# Designing a minibinder against a bacterial acylphosphatase

An arginine stands beside a glycine-rich loop on the surface of this bacterial acylphosphatase, offering a positive charge next to exposed backbone. Our binder for the site is a helical protein of 92 residues.

Target sequence: MNQCYIVSGMVQGVGFRYTIFKFVKKYYPDIKGYVKNLPDGTVEICVSGNSERINNLIEEIQRIQFYGYIEDIKEGRTFLSGHYSDFVIEY

Starting binder: PSLEEIVEELIKVVKDPNLSFDEKLKKYVKIRVKYGLSRDEIIKIRYKILEEKAKTDPIAKEALKILESGKSEDGYILAEKLDDLFMEILDQ

Structure prediction before any mutation:
Amino acid sequence: MNQCYIVSGMVQGVGFRYTIFKFVKKYYPDIKGYVKNLPDGTVEICVSGNSERINNLIEEIQRIQFYGYIEDIKEGRTFLSGHYSDFVIEY
Amino acid sequence: PSLEEIVEELIKVVKDPNLSFDEKLKKYVKIRVKYGLSRDEIIKIRYKILEEKAKTDPIAKEALKILESGKSEDGYILAEKLDDLFMEILDQ
């Protein structure tokens, strides 16, 4: 499965990318891709890996503890994952 | 309050050995919201705190080197790198 997600809410400048990064590295080390702030104030999360694992990750992210809030998570574009051998913070 | 006064308040939080990462992050976000800080003000504050920490902390000093090496990058990209490096400093 290769999917990008767009997260809206109070999600920039509140440690959200860092929280997602550490969460994926610890509990979903099999999932590759990135988390990135977008200029419109949203966060993009692009992932490659097992479909069940990705779906569980996205579900857990909706409940993740951080000092902002999520308004919505939408499916975005298909993820072109050819260069990702790890999960990283992108810029 | 002045940016210098806000920086002094936040330095005390960052350096407090009795605060966990979650407690430091919570206090930092509350101060940002309390004073209605702009993106530019937040960037300046993060740099000032990182510079102060780097006087005695090799991790912070290395973070400043990373930011200096990236000064040719887009200003948005550099600001986002600063944010993530600042989170690493809180997570000490």
């Amino acid at each position: 499965m290769n999917q990008c997600y767009i997260v809206s809410g109070m999600v920039q400048g509140v440690g959200f990318r860092y929280t997602i990064f550490k969460f994926v590295k610890k509990y979903y080390p099999d999932i590759k891709g990135y988390v990135k702030n977008l200029p419109d104030g949203t966060v993009e999360i692009c992932v490659s890996g097992n479909s069940e694992r990705i779906n569980n990750l996205i579900e857990e992210i909706q409940r993740i503890q951080f000092y902002g809030y999520i308004e919505d998570i939408k499916e975005g574009r298909t993820f072109l994952s050819g260069h990702y051998s790890d999960f990283v913070i992108e810029y | 309050p002045s940016l210098e006064e806000i920086v002094e308040e936040l330095i005390k939080v960052v350096k407090d050995p009795n605060l966990s990462f979650d407690e430091k992050l919570k206090k930092y976000v509350k101060i940002r919201v309390k004073y209605g800080l702009s993106r530019d003000e937040i960037i300046k504050i993060r740099y000032k705190i990182l510079e102060e920490k780097a006087k005695t902390d090799p991790i912070a000093k290395e973070a400043l080197k990373i930011l200096e090496s990236g000064k040719s990058e887009d200003g948005y990209i550099l600001a986002e790198k600063l944010d993530d490096l600042f989170m690493e400093i809180l997570d000490q």

All structures and binding outcomes below are computational predictions, not measured values.

At the start, the binder's helix 2 lies against target Gly13, Val14, Tyr18 and Tyr67. Its helix 5 runs past the arginine, Arg17, and also meets target Gly15, Tyr18, Lys22, Asn37, Ile89 and Tyr91. Each step mutates the parent sequence, meaning the best binder so far, and is compared with it.

## Step 1: Asp22Glu + Asp91Leu

The modelled interface deteriorates, and the parent sequence stays. Binder Asp22, in helix 2, contacts target Tyr67. Binder Asp91, in helix 5, hydrogen-bonds to target Tyr18 and forms a salt bridge with target Lys22. Leucine can make neither bond, which may explain the loss, but the model cannot place the mutant reliably and either mutation could be responsible.

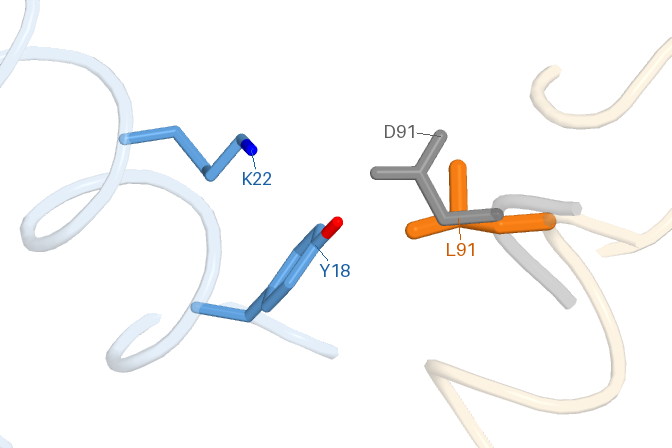
Asp91Leu beside target Tyr18 and Lys22, with the old side chain gray, the new one orange and target residues blue, as in all close-ups. These views use one predicted model apiece and draw its polar contacts as dashes; only those that persist from model to model count as bonds in the text.

## Step 2: Tyr76Glu + Asp83Glu

This pair brings a large predicted gain and becomes the parent sequence. Both positions are in helix 5. Binder position 76 gives up its hydrogen bond to the backbone of target Asn37. Binder Glu83 keeps the aspartate's salt bridge with target Arg17, and now also touches Gly13 and hydrogen-bonds to the backbone of Val14 and Gly15. Binder Glu80 gains a backbone hydrogen bond with Arg17.

Glutamate is one methylene longer than aspartate, which plausibly lets its carboxylate reach the loop's amide groups. That is an attractive explanation, although Asp83Glu is not tested alone.

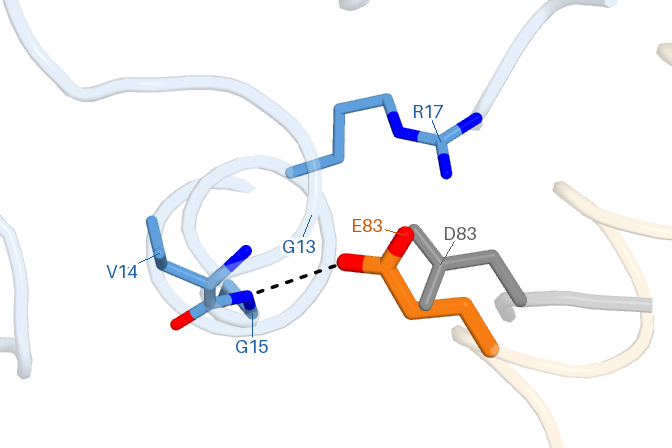
Asp83Glu with target Gly13, Val14, Gly15 and Arg17.

## Step 3: Lys53Met + Glu80Asn

Predicted binding is essentially unchanged, so neither mutation is kept. Binder position 53, in helix 3, has no lasting contact with the target. At binder position 80, neutral asparagine loses the salt bridge with target Arg17 but preserves the hydrogen bonds to Arg17 and Asn37 and the contact with Tyr91. The charge seems dispensable, perhaps because binder Glu83 and Asp84 already pair with the arginine.

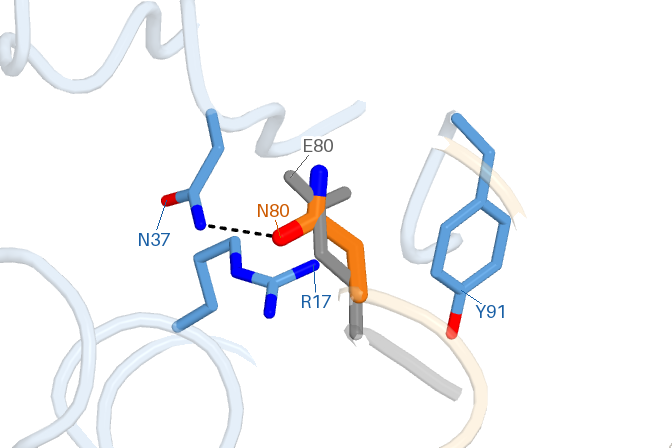
Glu80Asn among target Arg17, Asn37 and Tyr91.

## Step 4: Arg32Phe + Ile77Tyr + Met87Leu

By the model, this variant is much less likely to bind, and it is dropped. In the parent sequence, Arg32 of helix 2 hydrogen-bonds to the backbone of target Gly13. In helix 5, Ile77 rests against target Tyr91, and Met87 against target Gly15 and Tyr18. Bulky rings or a branched leucine may fit these places poorly, but without a dependable pose we cannot separate their effects.

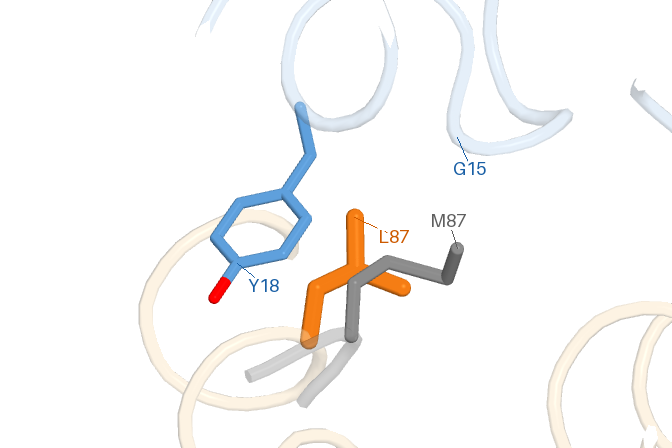
Met87Leu next to target Gly15 and Tyr18.

## Step 5: Ile42Leu + Glu80Asn

The modelled interface improves, and both mutations enter the parent sequence. Binder Asn80 behaves as in step 3, keeping its hydrogen bonds without the salt bridge. In both steps, binder Glu83 shifts a hydrogen bond from the backbone of target Gly15 to that of Gly13. Binder position 42, in helix 3, makes no regular target contact with either side chain.

The contacts therefore do not explain why this step differs from step 3. The difference lies in the accompanying mutations, which may act through the binder's own packing.

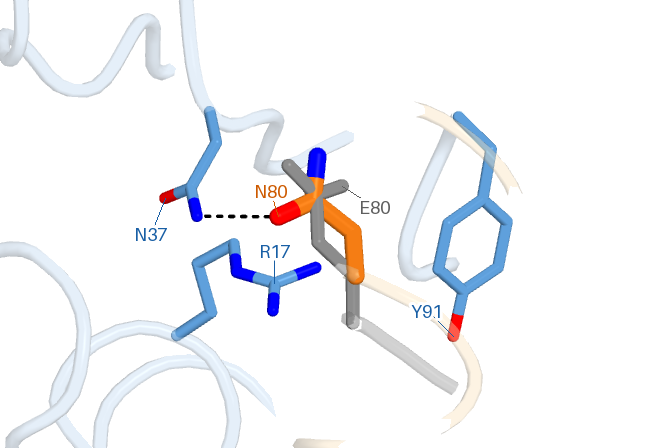
Glu80Asn with target Arg17, Asn37 and Tyr91 around it.

## Step 6: Asn80Gln + Lys81Asp

A large predicted loss follows, and the parent sequence stands. The mutant has no trustworthy pose. Glutamine lengthens the binder side chain that bonded to target Arg17 and Asn37, possibly misplacing its amide. Aspartate at binder position 81 removes the long lysine chain that lay against target Tyr91 and reverses the charge. Either could disturb this part of helix 5.

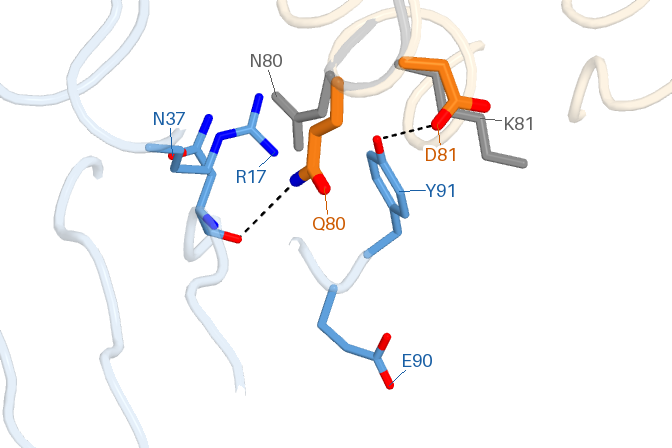
Asn80Gln and Lys81Asp near target Arg17, Asn37, Glu90 and Tyr91.

## Step 7: Lys26Val + Asn80Tyr

These mutations are predicted to diminish binding sharply and are discarded. In helix 2, binder Val26 still touches target Tyr67 as the lysine did, but binder Asp22 loses its hydrogen bond to that residue. Binder Tyr80 keeps the backbone hydrogen bond with target Arg17 and the surrounding packing, yet no longer hydrogen-bonds to Asn37. Filling the space may be a poor substitute for a well-placed polar group.

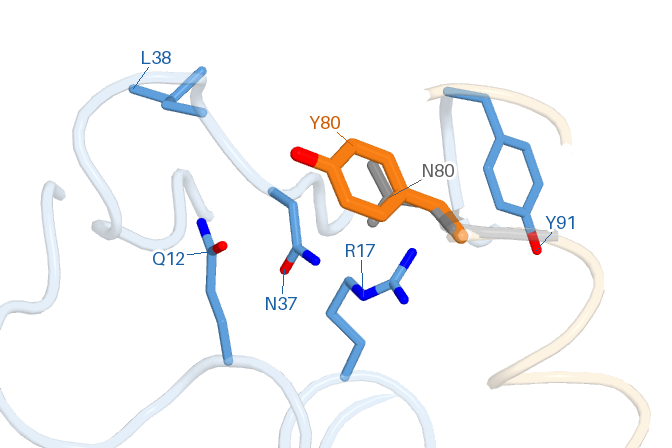
Asn80Tyr with target Gln12, Arg17, Asn37, Leu38 and Tyr91.

## Step 8: Ile77Ser + Asn80Gln

Here the modelled interface deteriorates badly, leaving the parent sequence in place. Small, polar serine at binder position 77 only grazes target Tyr91, where isoleucine offered a hydrophobic surface. Binder Gln80 hydrogen-bonds to target Arg17 but not to Asn37, and helix 2 loses some packing against target Val14 and Tyr67. Losing the Asn37 bond is a feature shared with step 7, though each case has a second mutation.

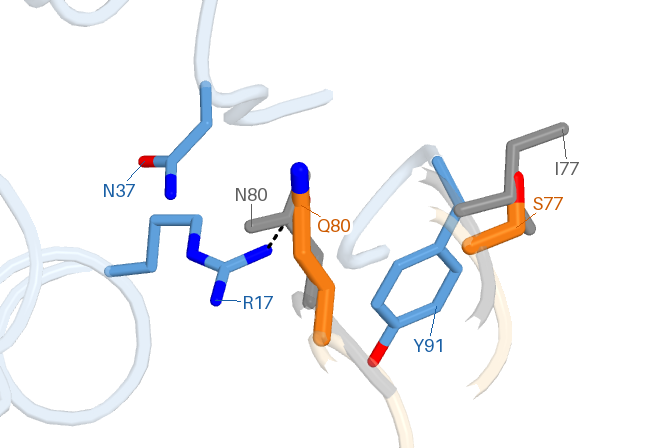
Asn80Gln and Ile77Ser beside target Arg17, Asn37 and Tyr91.

## Step 9: Phe21Leu + Leu25Met

The result is a predicted loss, and the pair is set aside. Both positions are in helix 2. Binder Phe21 lies against target Tyr18, which the smaller leucine hardly reaches. Binder Met25 keeps the contact with target Tyr67, while binder Val29 slips from target Val14. Thinner hydrophobic packing is a reasonable explanation.

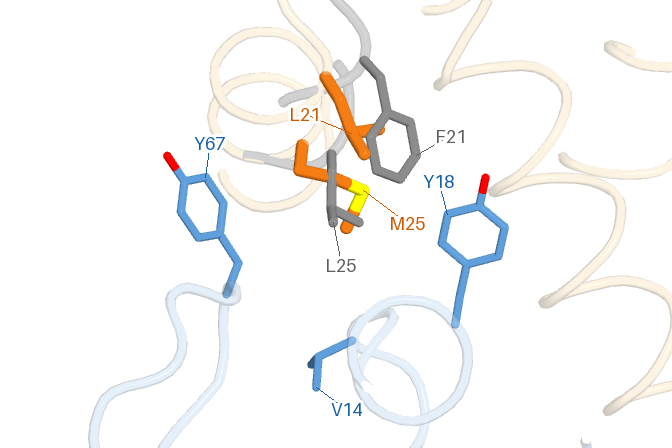
Leu25Met and Phe21Leu with target Val14, Tyr18 and Tyr67.

## Step 10: Arg32His + Asp91Tyr

The model makes this variant far less likely to bind, so it goes no further. Binder Arg32 hydrogen-bonds to the backbone of target Gln12 and Gly13, whereas the shorter histidine has no stable contact. The binder's new Tyr91 touches target Tyr18 and Lys22 but lacks the aspartate's hydrogen bond and salt bridge. Binder Glu88 picks up a hydrogen bond to Tyr18, apparently too little to compensate.

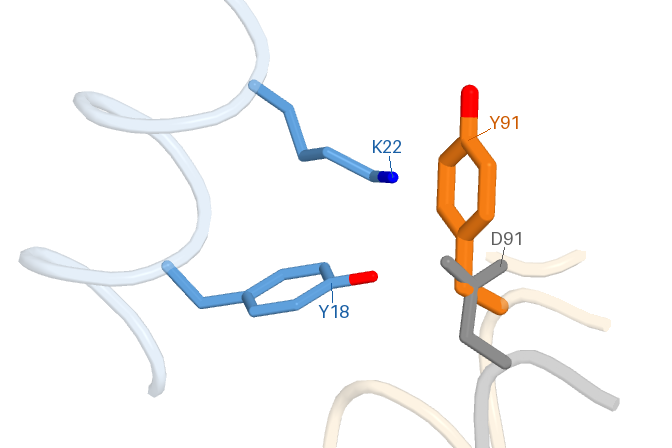
Asp91Tyr facing target Tyr18 and Lys22.

## Step 11: Val29Tyr + Lys81Val

The modelled interface is about as good as before, and the parent sequence is retained. Binder Tyr29, in helix 2, keeps valine's contacts with target Val14 and Tyr67 and adds a hydrogen bond to the Val14 backbone. Binder Asp22, however, loses hold of Tyr67, so the changes may cancel. Binder Val81 still meets target Tyr91, suggesting that this contact needs no positive charge.

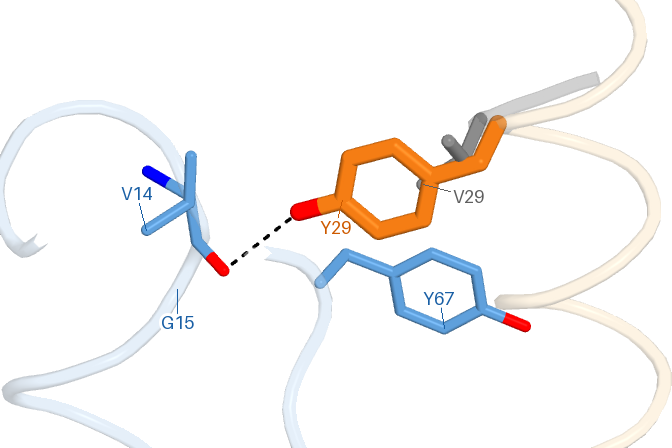
Val29Tyr with target Val14, Gly15 and Tyr67, the old binder superimposed on the new pose.

## Step 12: Ile59Leu + Ile77Val + Ile89Val

Together these are predicted to boost binding, and all three are carried forward. Binder positions 59, in helix 4, and 89, in helix 5, make no consistent target contact before or after. Binder Val77 lies against target Tyr91 as isoleucine did, staying hydrophobic where the serine of step 8 did not. No new contact accounts for the gain, which may reflect subtle repacking.

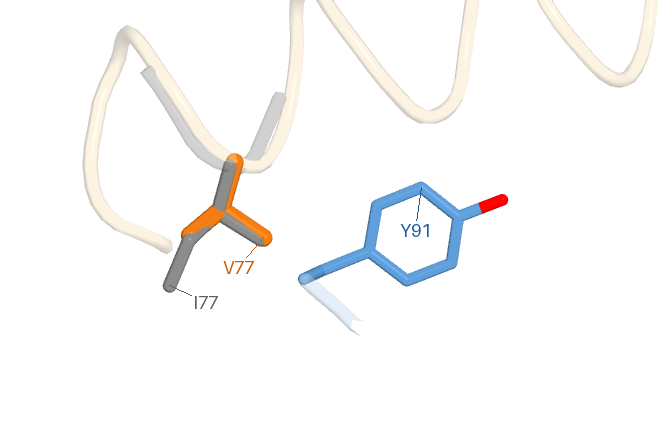
Ile77Val against target Tyr91.

## Step 13: Val29Ile + Val77Ile

The predicted loss is large, and the parent sequence keeps both valines. Binder Ile29 still touches target Val14 and Tyr67, and binder Ile77 still touches target Tyr91, so the contacts leave the result unexplained. Size alone is an unconvincing cause, since tyrosine was tolerated at position 29 and earlier parent sequences carried Ile77.

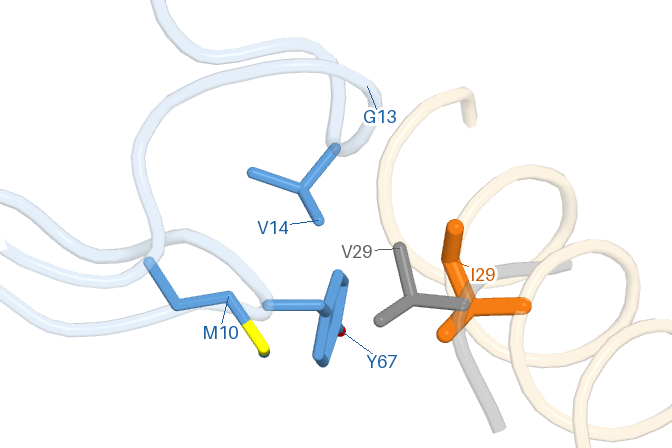
Val29Ile near target Met10, Gly13, Val14 and Tyr67.

## Step 14: Lys26Tyr + Tyr28Leu

This binder is less likely to bind, by the model, and is not kept. Binder position 26 leaves target Tyr67 and only brushes Gln65. Binder position 28, also in helix 2, trades a faint contact with target Gly13 for packing against Tyr67. Meanwhile binder Asp22 loses both its hydrogen bond and its packing with Tyr67. The new arrangement around that ring seems to be worth less than the old.

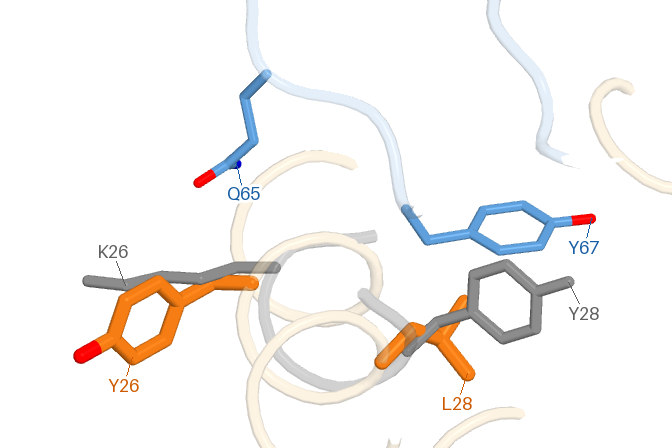
Lys26Tyr and Tyr28Leu with target Gln65 and Tyr67, the old binder superimposed on the new pose.

## Step 15: Glu83Arg + Asp91Glu

The modelled interface deteriorates severely, and the parent sequence is unchanged. Binder Glu83 had bonded to the backbone of target Gly13, Val14 and Gly15 and paired with Arg17. An arginine here would bring positive charge to a site suited to an anion. That is the likelier cause, but no convincing pose emerges, and lengthening binder Asp91 could also upset its bonds to target Tyr18 and Lys22.

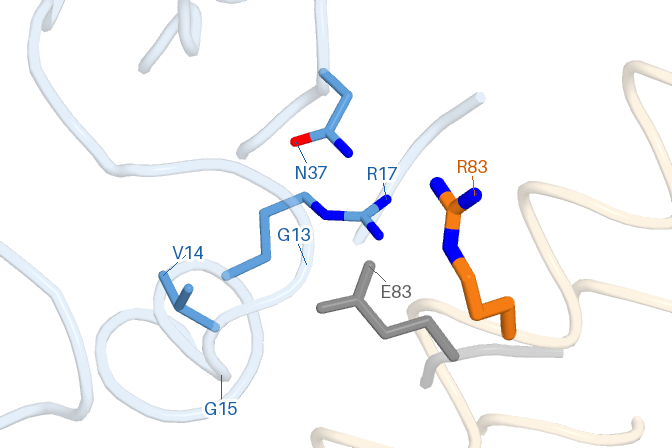
Glu83Arg with target Gly13, Val14, Gly15, Arg17 and Asn37.

## Step 16: Arg32Leu + Lys53Met

The outcome is a predicted gain, giving a new parent sequence. Binder Leu32 gives up the arginine's hydrogen bonds to the backbone of target Gln12 and Gly13, and only skims Gly13. Binder Glu83 loses its bond to target Val14, and binder Met53 has no lasting target contact.

These contacts do not explain the gain. They do suggest that the Arg32 bonds are expendable, so their absence need not be what caused the losses in steps 4 and 10.

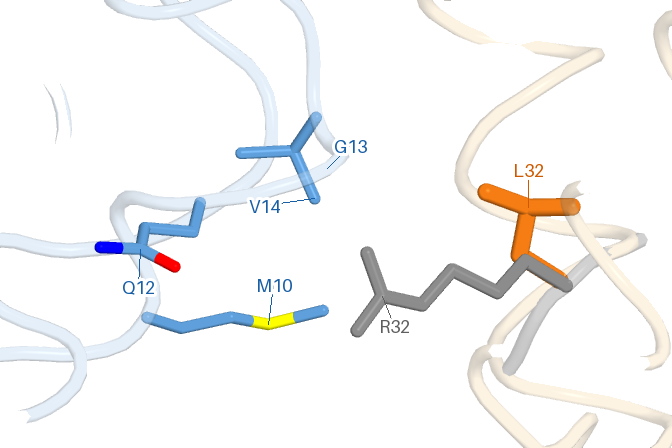
Arg32Leu beside target Met10, Gln12, Gly13 and Val14.

## Step 17: Leu25His + Glu83Gly

The pair is predicted to diminish binding greatly and is rejected. Histidine puts a polar ring where binder Leu25 met target Tyr67. Glycine removes the binder carboxylate that engaged target Gly13, Gly15 and Arg17, and it also tends to weaken helices. The model finds no reliable placement, and both mutations may contribute.

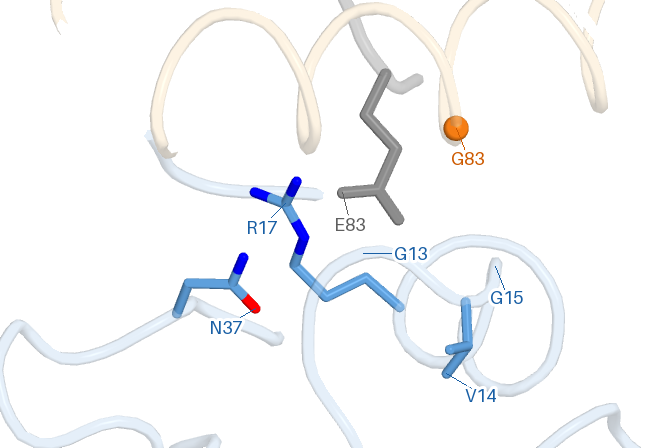
Glu83Gly with target Gly13, Val14, Gly15, Arg17 and Asn37.

## What this target wants from a binder

The best design is the one from step 16, with a confidently modelled interface and a large predicted gain over the start. It carries Arg32Leu + Ile42Leu + Lys53Met + Ile59Leu + Tyr76Glu + Ile77Val + Glu80Asn + Asp83Glu + Ile89Val.

Final binder: PSLEEIVEELIKVVKDPNLSFDEKLKKYVKILVKYGLSRDELIKIRYKILEEMAKTDPLAKEALKILESGKSEDGEVLANKLEDLFMEVLDQ

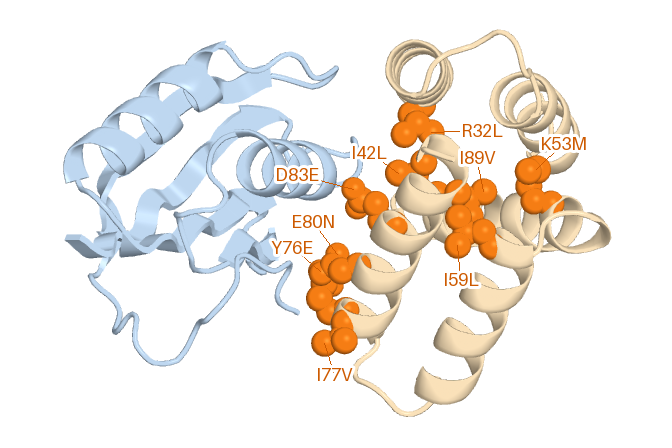
The final complex, with the target pale blue, the binder pale orange and side chains that differ from the start as orange spheres.

Because mutations always came in groups, the preferences at single positions are inferences. Above all, the predictions favor acidic side chains around target Arg17. Binder Glu83 pairs with it while reaching the backbone of Gly13 and Gly15, and binder Asp84 pairs with it while hydrogen-bonding to target Tyr91. Binder position 80 suits a side chain that hydrogen-bonds to target Asn37, as asparagine and glutamate do. Binder Asp91 supplies an acid for target Tyr18 and Lys22.

Around these polar contacts, the predictions favor close packing against the target's tyrosines. Binder Phe21, Met87 and Glu88 meet Tyr18, binder Asp22, Leu25, Lys26 and Val29 surround Tyr67, and binder Val77 and Lys81 meet Tyr91. Binder Arg46 hydrogen-bonds to the backbone of target Gly13, and position 32 needs no such bond.

The predictions argue against variants that remove or reverse the charge at binder position 83, replace Asp91, put glutamine or tyrosine at 80, or reduce the hydrophobic contact at 21 or 77. Even conservative swaps need checking, since predicted binding can rise or fall while the contacts look the same.